Changing a nanobody against sulfur reduction protein DsrE

The target is sulfur reduction protein DsrE from Oscillospiraceae: MKVLYHVDQVEAWQLAAGNALNMEEYCRREEVPCQMEIVANGPAVKGLVEPAAPYLSALAELAQGGTVVAACQNALRANQIDPQRLPGFVRVVPAGVVEIAQRQEEGFSYIKP

The starting nanobody, numbered sequentially along its chain, is: QVQLQESGGGLVQPGGSLRLSCTASESLFKIFLVGWYRQISGKERELVARILYVGSKPDYSDSVKGRFTITRDNTKNTVYLQMNSLKRGDTAVYYCNAQRYYDGERENIWGQGTQVTVSS

Structure prediction before any mutation:
């Protein structure tokens, strides 16, 4: 199971995190391989520098389980966010749209919560 | 560059207790996962306990569950391992480990290790 979640709005983070947790549980229960990535671009990157955000613990747990949480460098720049402010589980990628396209070429299913 | 400073190892009798400390040179927010591994002589390094900076329950190996407790103090960038009801089989070198993304890659950072010896 290869799944890519695209988050481009801050308000979508709660649903995206919940969907990814449900997929992880499904894959564990059904004993199928699970490979997931969450890519944030646009304004959504602002949600990754909010320490009190309720979805951050879910994202950290997903990352511990092997899920990649990626932030678009161009989006960070556009929102004036220093990458050093990001949590340690966040991977910075050069361009979010390139990451999204490359994962789909690798057979990832695209989900936009 | 993150550095980890360990302390608290030593010699203890079976049934005794020890408390290990691991202090990071940077904020735990920048280190998403911190924990303890151990290497029993002649064996591979194995997970003991680990904890996320945010939220969630600690993760324990089955062999220490109920006897060891991992906690964190984010204001001191420190993670503690309280080891109770120690057994001779807990004798090992205990290593602090931190994980983060750095420059696009997952990085593992290790302490130098501290010896715990359980012996009568």
């Amino acid at each position: 199971m290869k799944v890519l979640y695209h988050v481009d709005q801050v308000e979508a983070w709660q649903l995206a995190a919940g969907n990814a947790l449900n997929m992880e549980e499904y894959c564990r229960r059904e004993e199928v391989p699970c490979q997931m990535e969450i890519v944030a671009n646009g304004p959504a990157v602002k949600g990754l520098v909010e320490p009190a955000a309720p979805y951050l613990s879910a994202l950290a747990e997903l990352a511990q389980g092997g899920t990649v949480v990626a932030a678009c460098q161009n989006a960070l720049r556009a929102n004036q966010i220093d990458p050093q402010r990001l949590p340690g589980f966040v991977r910075v990628v050069p361009a979010g749209v390139v990451e999204i396209a490359q994962r789909q070429e690798e057979g990832f299913s695209y989900i936009k919560p | 560059q993150v550095q980890l400073q360990e302390s608290g190892g030593g010699l203890v009798q079976p049934g005794g207790s020890l408390r290990l400390s691991c202090t990071a040179s940077e904020s735990l927010f920048k280190i998403f996962l911190v924990g303890w591994y151990r290497q029993i002589s002649g064996k591979e390094r194995e997970l003991v306990a680990r904890i996320l900076y945010v939220g969630s329950k600690p993760d324990y190996s089955d062999s220490v569950k109920g006897r060891f407790t991992i906690t964190r103090d984010n204001t001191k960038n420190t993670v503690y391992l309280q080891m109770n009801s120690l057994k001779r089989g807990d004798t090992a070198v205990y290593y602090c480990n931190a994980q983060r993304y750095y420059d696009g890659e997952r990085e593992n950072i290790w302490g130098q290790g501290t010896q715990v010896t359980v012996s009568s």

Every structure and binding outcome here comes from computation, and none from experiment.

1. Problem: Binder F32 in CDR1 rests against target A63, G88 and F89, and G55 in CDR2 grazes target S57. Y101 in CDR3 makes a backbone hydrogen bond with target G88 and lies along F89, V90 and R91. True or false: F32→A/G55→T/Y101→W weakens predicted binding? Solution: True, it becomes weaker. The mutant cannot be placed reliably on the target, so its contacts are unknown, and no single change can take the blame.

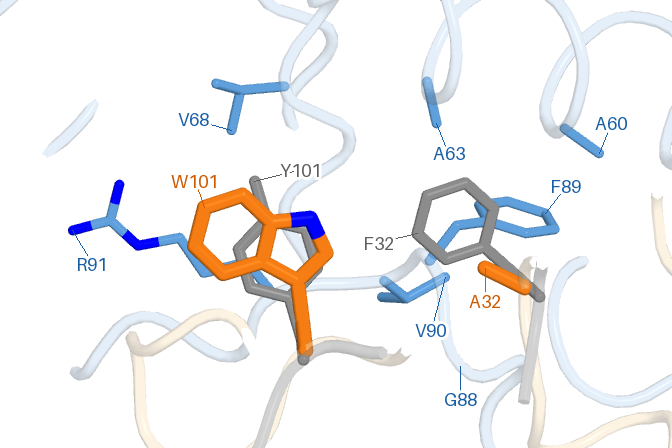
Binder changes Y101→W/F32→A, with old side chains gray, new ones orange, and target residues, including A63, G88, F89 and R91, blue. Only one of the repeated predictions is pictured each time, with dashes for its possible hydrogen bonds; some don't hold up in repeat predictions, and the text doesn't count them.

2. Problem: Binder V54 touches target S57, D59 skims target Q64, and Y101 covers target F89 to R91. Does V54→I/D59→L/Y101→G leave predicted binding intact? Solution: No, it impairs it, and no dependable complex emerges. Glycine can still make backbone hydrogen bonds, but it removes the ring and loosens the loop, a plausible cost among the three changes.

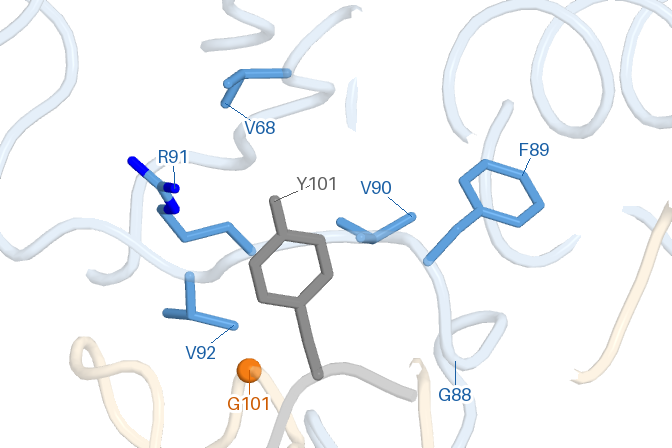
Binder change Y101→G beside target G88, F89, V90 and R91.

3. Problem: Binder L52 in CDR2 nestles against target A60, E61 and Q64. Is the interaction likely to be reinforced by L52→M? Solution: No, it is predicted to be undermined, and the binding position becomes uncertain. This change stands alone, so the loss belongs to it. The longer, more flexible methionine may fit this helix surface less snugly than leucine.

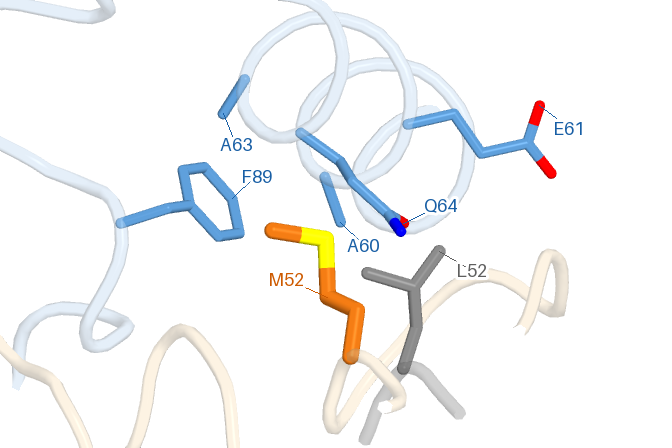
Binder change L52→M beside target A60, E61 and Q64.

4. Problem: Consider binder L52 again, against target A60, E61 and Q64. How does L52→I alter the modelled interaction? Solution: The interaction is diminished, with no trustworthy new contacts to inspect. Isoleucine matches leucine in size but branches nearer the backbone, which suggests that this site selects for shape as well as hydrophobicity.

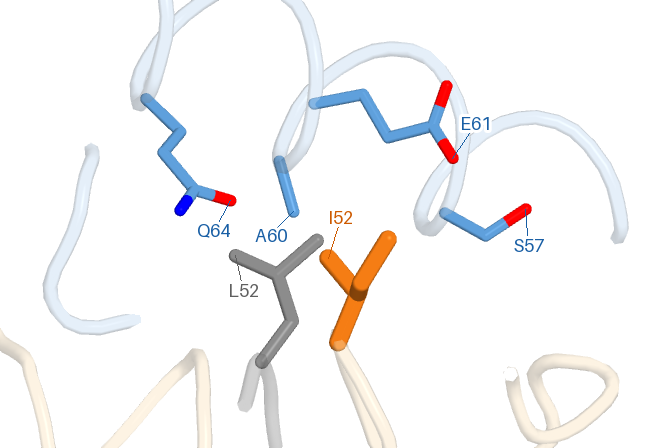
Binder change L52→I beside target S57, A60, E61 and Q64.

5. Problem: Binder F29 leans on target L86 and P87 and shares a backbone hydrogen bond with G88. Binder F32 and Y101 both touch target F89. True or false: F29→Y/F32→L/Y101→E weakens predicted binding? Solution: True, it becomes weaker, and the docking is unresolved. A charged glutamate may be a poor substitute for a ring beside nonpolar target F89 and V90, though the CDR1 changes could also contribute.

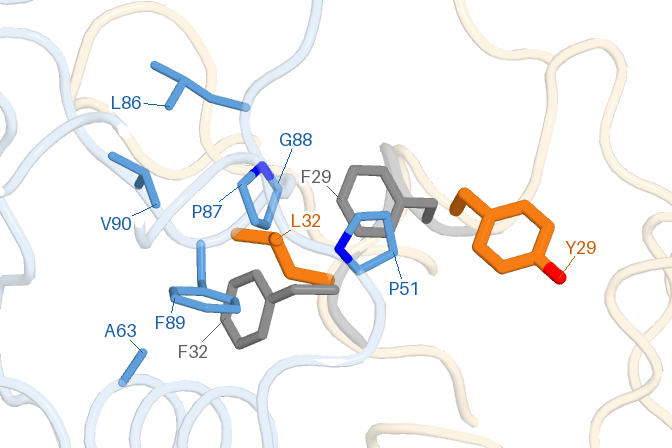
Binder changes F32→L/F29→Y, laid onto the earlier pose, near target A63, L86, P87 and F89.

6. Problem: Binder K30 only brushes target Q84 and G88, V34 makes no lasting contact, and Y101 lies along target G88 to R91. Does K30→R/V34→M/Y101→W leave predicted binding intact? Solution: Yes, and it improves it greatly, making this mutant the best design so far. R30 rests against target Q84 and hydrogen-bonds to both its backbone and side chain. W101 keeps the tyrosine's contacts, M34 still has no steady partner, and binder R50 loses its packing against target Q64. Arginine's several hydrogen-bond donors and tryptophan's broader ring probably help, but none of the changes is isolated, and W101 was also in the weaker mutant 1.

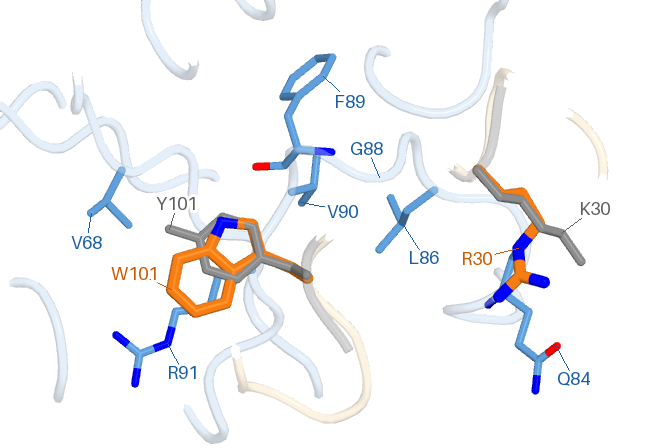
Binder changes Y101→W/K30→R beside target Q84, G88, F89, V90 and R91.

7. Problem: Binder F29 now touches target P51, L86 and P87, F32 covers target A63, Q64, G88 and F89, and G55 grazes target S57. Is the interaction likely to be reinforced by F29→S/F32→A/G55→T? Solution: No, it is predicted to be badly undermined, leaving no credible bound arrangement. Two explanations remain open: the loss of two rings, or a branched threonine where the loop may need glycine's freedom.

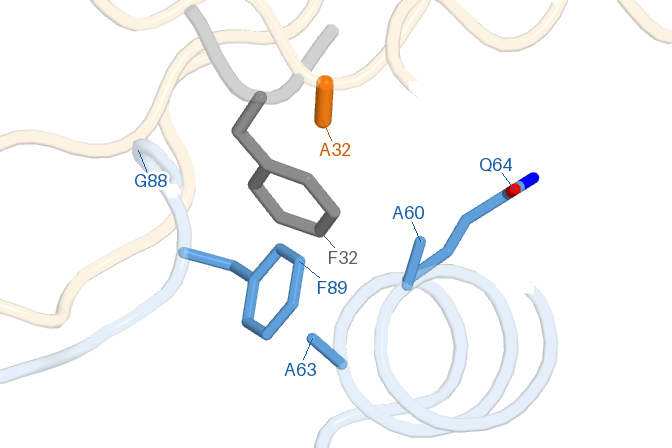
Binder change F32→A beside target A63, Q64, G88 and F89.

8. Problem: Binder F29 sits against target P51, L86 and P87, R30 bonds to target Q84, and W101 covers target F89 to R91. How does F29→W/R30→S/W101→D alter the modelled interaction? Solution: It is sharply diminished, and the mutant finds no convincing position. Serine probably lacks arginine's reach, aspartate offers little packing surface, and tryptophan may crowd position 29.

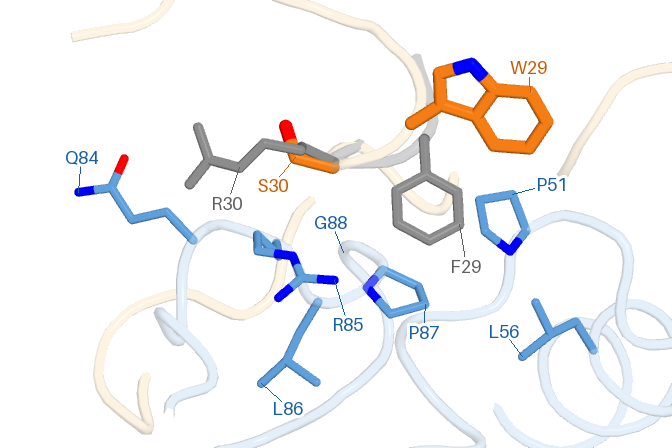
Binder changes F29→W/R30→S, laid onto the earlier pose, near target P51, Q84, L86 and P87.

9. Problem: Binder F29 contacts target P51, L86 and P87, D59 skims target Q64, and R100 rests on target G88. True or false: F29→L/D59→H/R100→Q weakens predicted binding? Solution: True, it becomes much weaker. The mutant replaces a ring and two charged residues across three loops, and without a reliable complex, contacts cannot explain which matters.

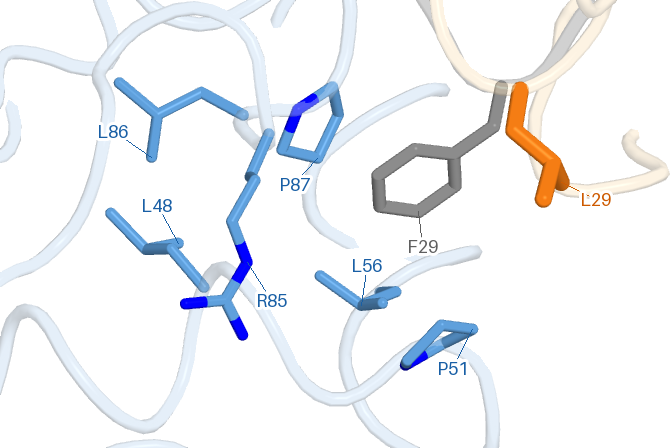
Binder change F29→L, laid onto the earlier pose, near target P51, L86 and P87.

10. Problem: Binder F29 touches target P51, L86 and P87, F32 covers target A63, Q64, G88 and F89, and Y53 also meets target F89. Does F29→S/F32→A/Y53→T leave predicted binding intact? Solution: Yes, and it improves it, so this becomes the best design so far. S29 keeps the backbone bond to target G88, A32 still touches target F89, and T53 makes no steady contact. Binder V54 leaves target S57 for L56, A60 and F89, so removing the rings may let it settle into a nonpolar patch. Mutant 7 shares two of these changes, so the difference lies in keeping G55, introducing T53, or both.

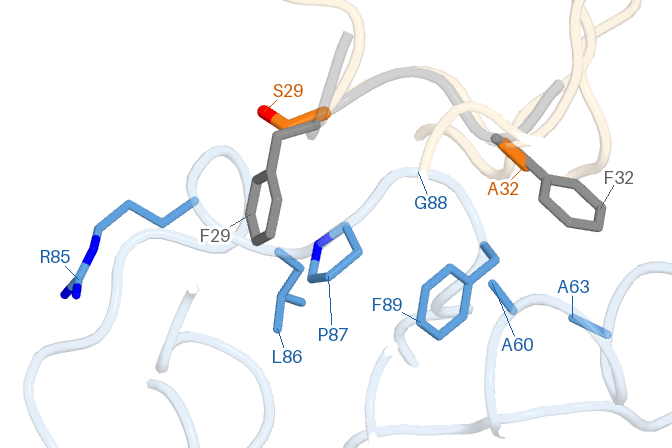
Binder changes F29→S/F32→A beside target A63, L86, P87, G88 and F89.

11. Problem: Binder R30 bonds to the backbone of target Q84, R100 touches target G88, and W101 lies along target F89 to R91. Is the interaction likely to be reinforced by R30→Q/R100→Y/W101→I? Solution: No, it is predicted to be severely undermined, with no dependable placement. Isoleucine is hydrophobic but lacks tryptophan's flat face, and losing both arginines may add to the cost.

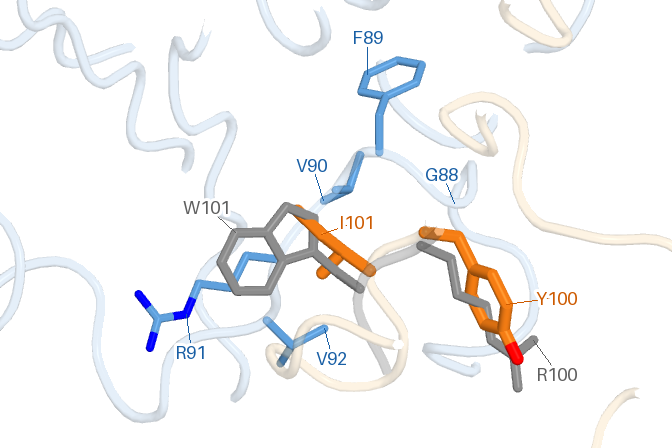
Binder changes W101→I/R100→Y, laid onto the earlier pose, near target G88 to V92.

12. Problem: Binder I31 lightly contacts target G88, G55 grazes target S57, and the backbone of G104 hydrogen-bonds to target R91. How does I31→Q/G55→Y/G104→W alter the modelled interaction? Solution: It is greatly diminished, and the bound geometry is unclear. Glycine permits turns that other residues strain to make, so two bulky replacements may distort CDR2 and CDR3. A polar residue at 31 could also unsettle CDR1.

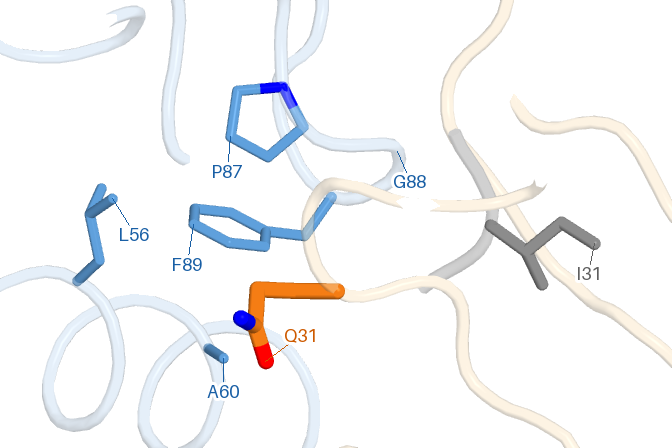
Binder change I31→Q, laid onto the earlier pose, near target P87, G88 and F89.

13. Problem: Binder K57 lies against target E61, R100 against target G88, and W101 against target F89 to R91. True or false: K57→R/R100→K/W101→F weakens predicted binding? Solution: True, it becomes far weaker, and no reliable complex forms in the model. Each change preserves charge or aromatic character, so exact size and shape appear to matter at one or more of these positions.

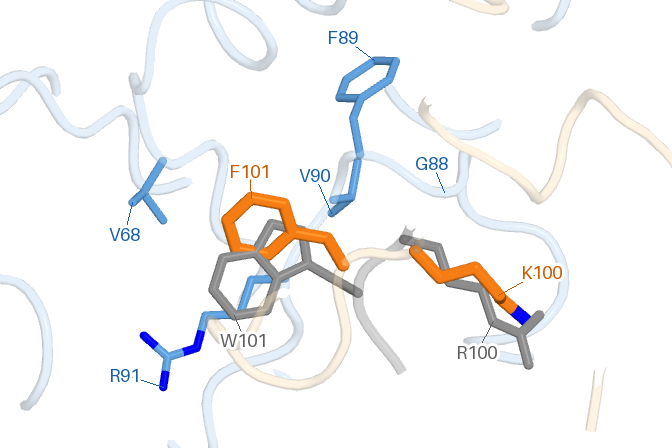
Binder changes W101→F/R100→K, laid onto the earlier pose, near target G88 to R91.

14. Problem: Binder R30 holds target Q84, A32 touches target F89, and W101 covers target F89 to R91. Does restoring three starting residues, R30→K/A32→F/W101→Y, leave predicted binding intact? Solution: No, it impairs it heavily, and the placement is uncertain. M34 is still present, which hints that R30, W101 or both drove the gain in mutant 6. However, the restored F32 might also compete with binder V54 for target F89.

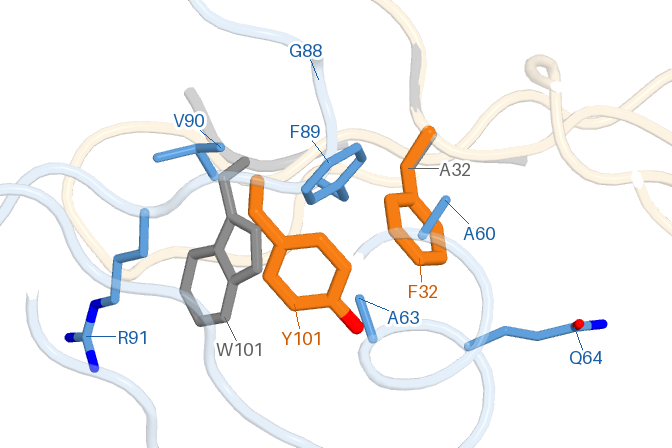
Binder changes W101→Y/A32→F, laid onto the earlier pose, near target A63, Q64, F89 and R91.

15. Problem: Binder P58 in CDR2 has no persistent contact with the target. Is the interaction likely to be reinforced by P58→A? Solution: Yes, it is predicted to be reinforced, and this mutant becomes the best design so far. A58 has no steady contact either, but its neighbours K57 and D59 each gain a hydrogen bond to target Q64. Removing proline's backbone constraint probably lets them turn toward the glutamine, whose amide can both donate and accept hydrogen bonds.

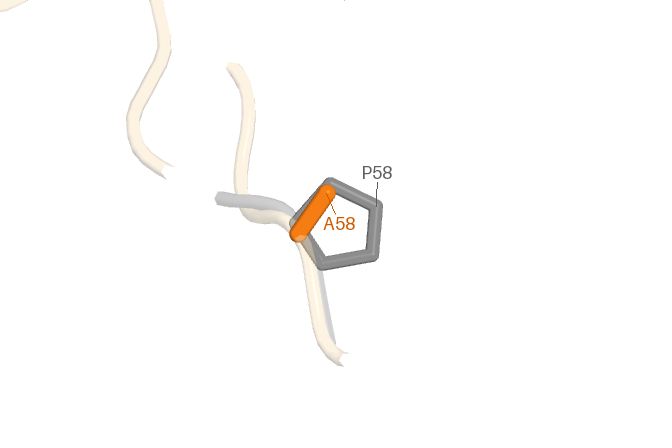
Binder change P58→A, with no target residue near enough to be drawn.

16. Problem: Binder R30 hydrogen-bonds to target Q84, V54 sits among target L56, A60 and F89, and G55 grazes target S57. How does R30→W/V54→Q/G55→S alter the modelled interaction? Solution: It is strongly diminished. W30 touches target R85 instead of Q84, Q54 keeps target A60 and F89 but loses L56, and binder G104 loses its bond to target R91. S55 meets target S57 and hydrogen-bonds to E61, while binder A32 and Y102 pick up target G88 and Q84, respectively. These additions apparently cannot offset the lost bonds and a polar amide in a nonpolar patch.

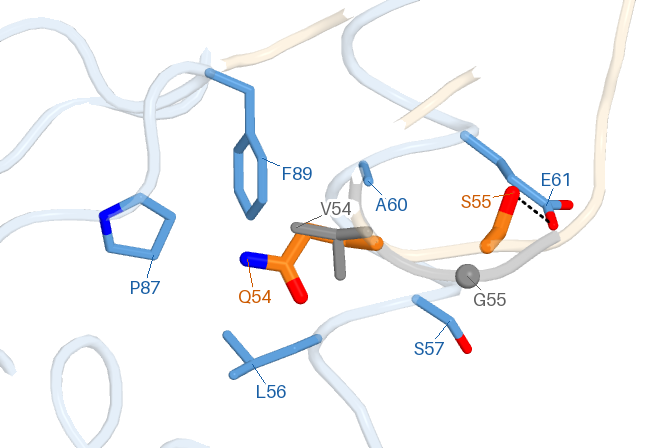
Binder changes V54→Q/G55→S beside target L56, S57, A60, E61 and F89.

17. Problem: Binder A32 touches target F89, L33 rests on target Q64, and R50 just reaches that same glutamine. True or false: A32→L/L33→F/R50→W weakens predicted binding? Solution: True, it becomes much weaker, with no convincing docked structure. The added bulk may crowd target F89 and Q64, disturbing the contacts that CDR2 makes there.

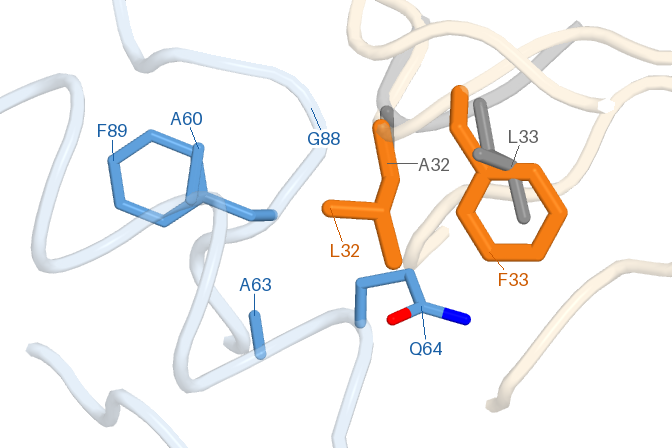
Binder changes A32→L/L33→F beside target A63, Q64, G88 and F89.

The best design overall is mutant 15, which carries F29→S/K30→R/F32→A/V34→M/Y53→T/P58→A/Y101→W and is predicted to bind far better than the start: QVQLQESGGGLVQPGGSLRLSCTASESLSRIALMGWYRQISGKERELVARILTVGSKADYSDSVKGRFTITRDNTKNTVYLQMNSLKRGDTAVYYCNAQRWYDGERENIWGQGTQVTVSS

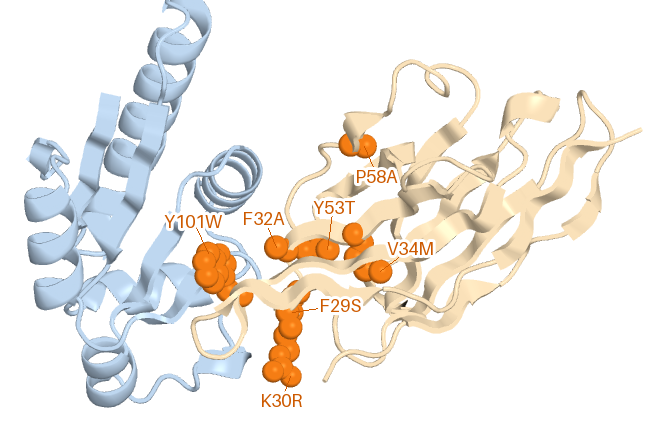
The whole final complex, with the target pale blue, the binder pale orange, and side chains that differ from the start as orange spheres.

The predictions favor a binder that holds target G88 through backbone hydrogen bonds from positions 29 and 101. Around those bonds, they favor a broad tryptophan at 101 along target F89 to R91, an arginine at 30 reaching target Q84, R100 against target G88, and G104 bonding to target R91. Small residues at 29, 32 and 53 do well together, with nonpolar V54 against target L56, A60 and F89. Along the target helix, the preference is for leucine at 52 and alanine over proline at 58, with binder L33, K57 and D59 gathered around target Q64.

The predictions argue against methionine or isoleucine at binder position 52. They also disfavor mutants that replace G55, R30, R100 or W101, make position 54 polar, or add bulk at 32, 33, 50 or 104. Only positions 52 and 58 are changed alone, so the other preferences are inferences from combined changes.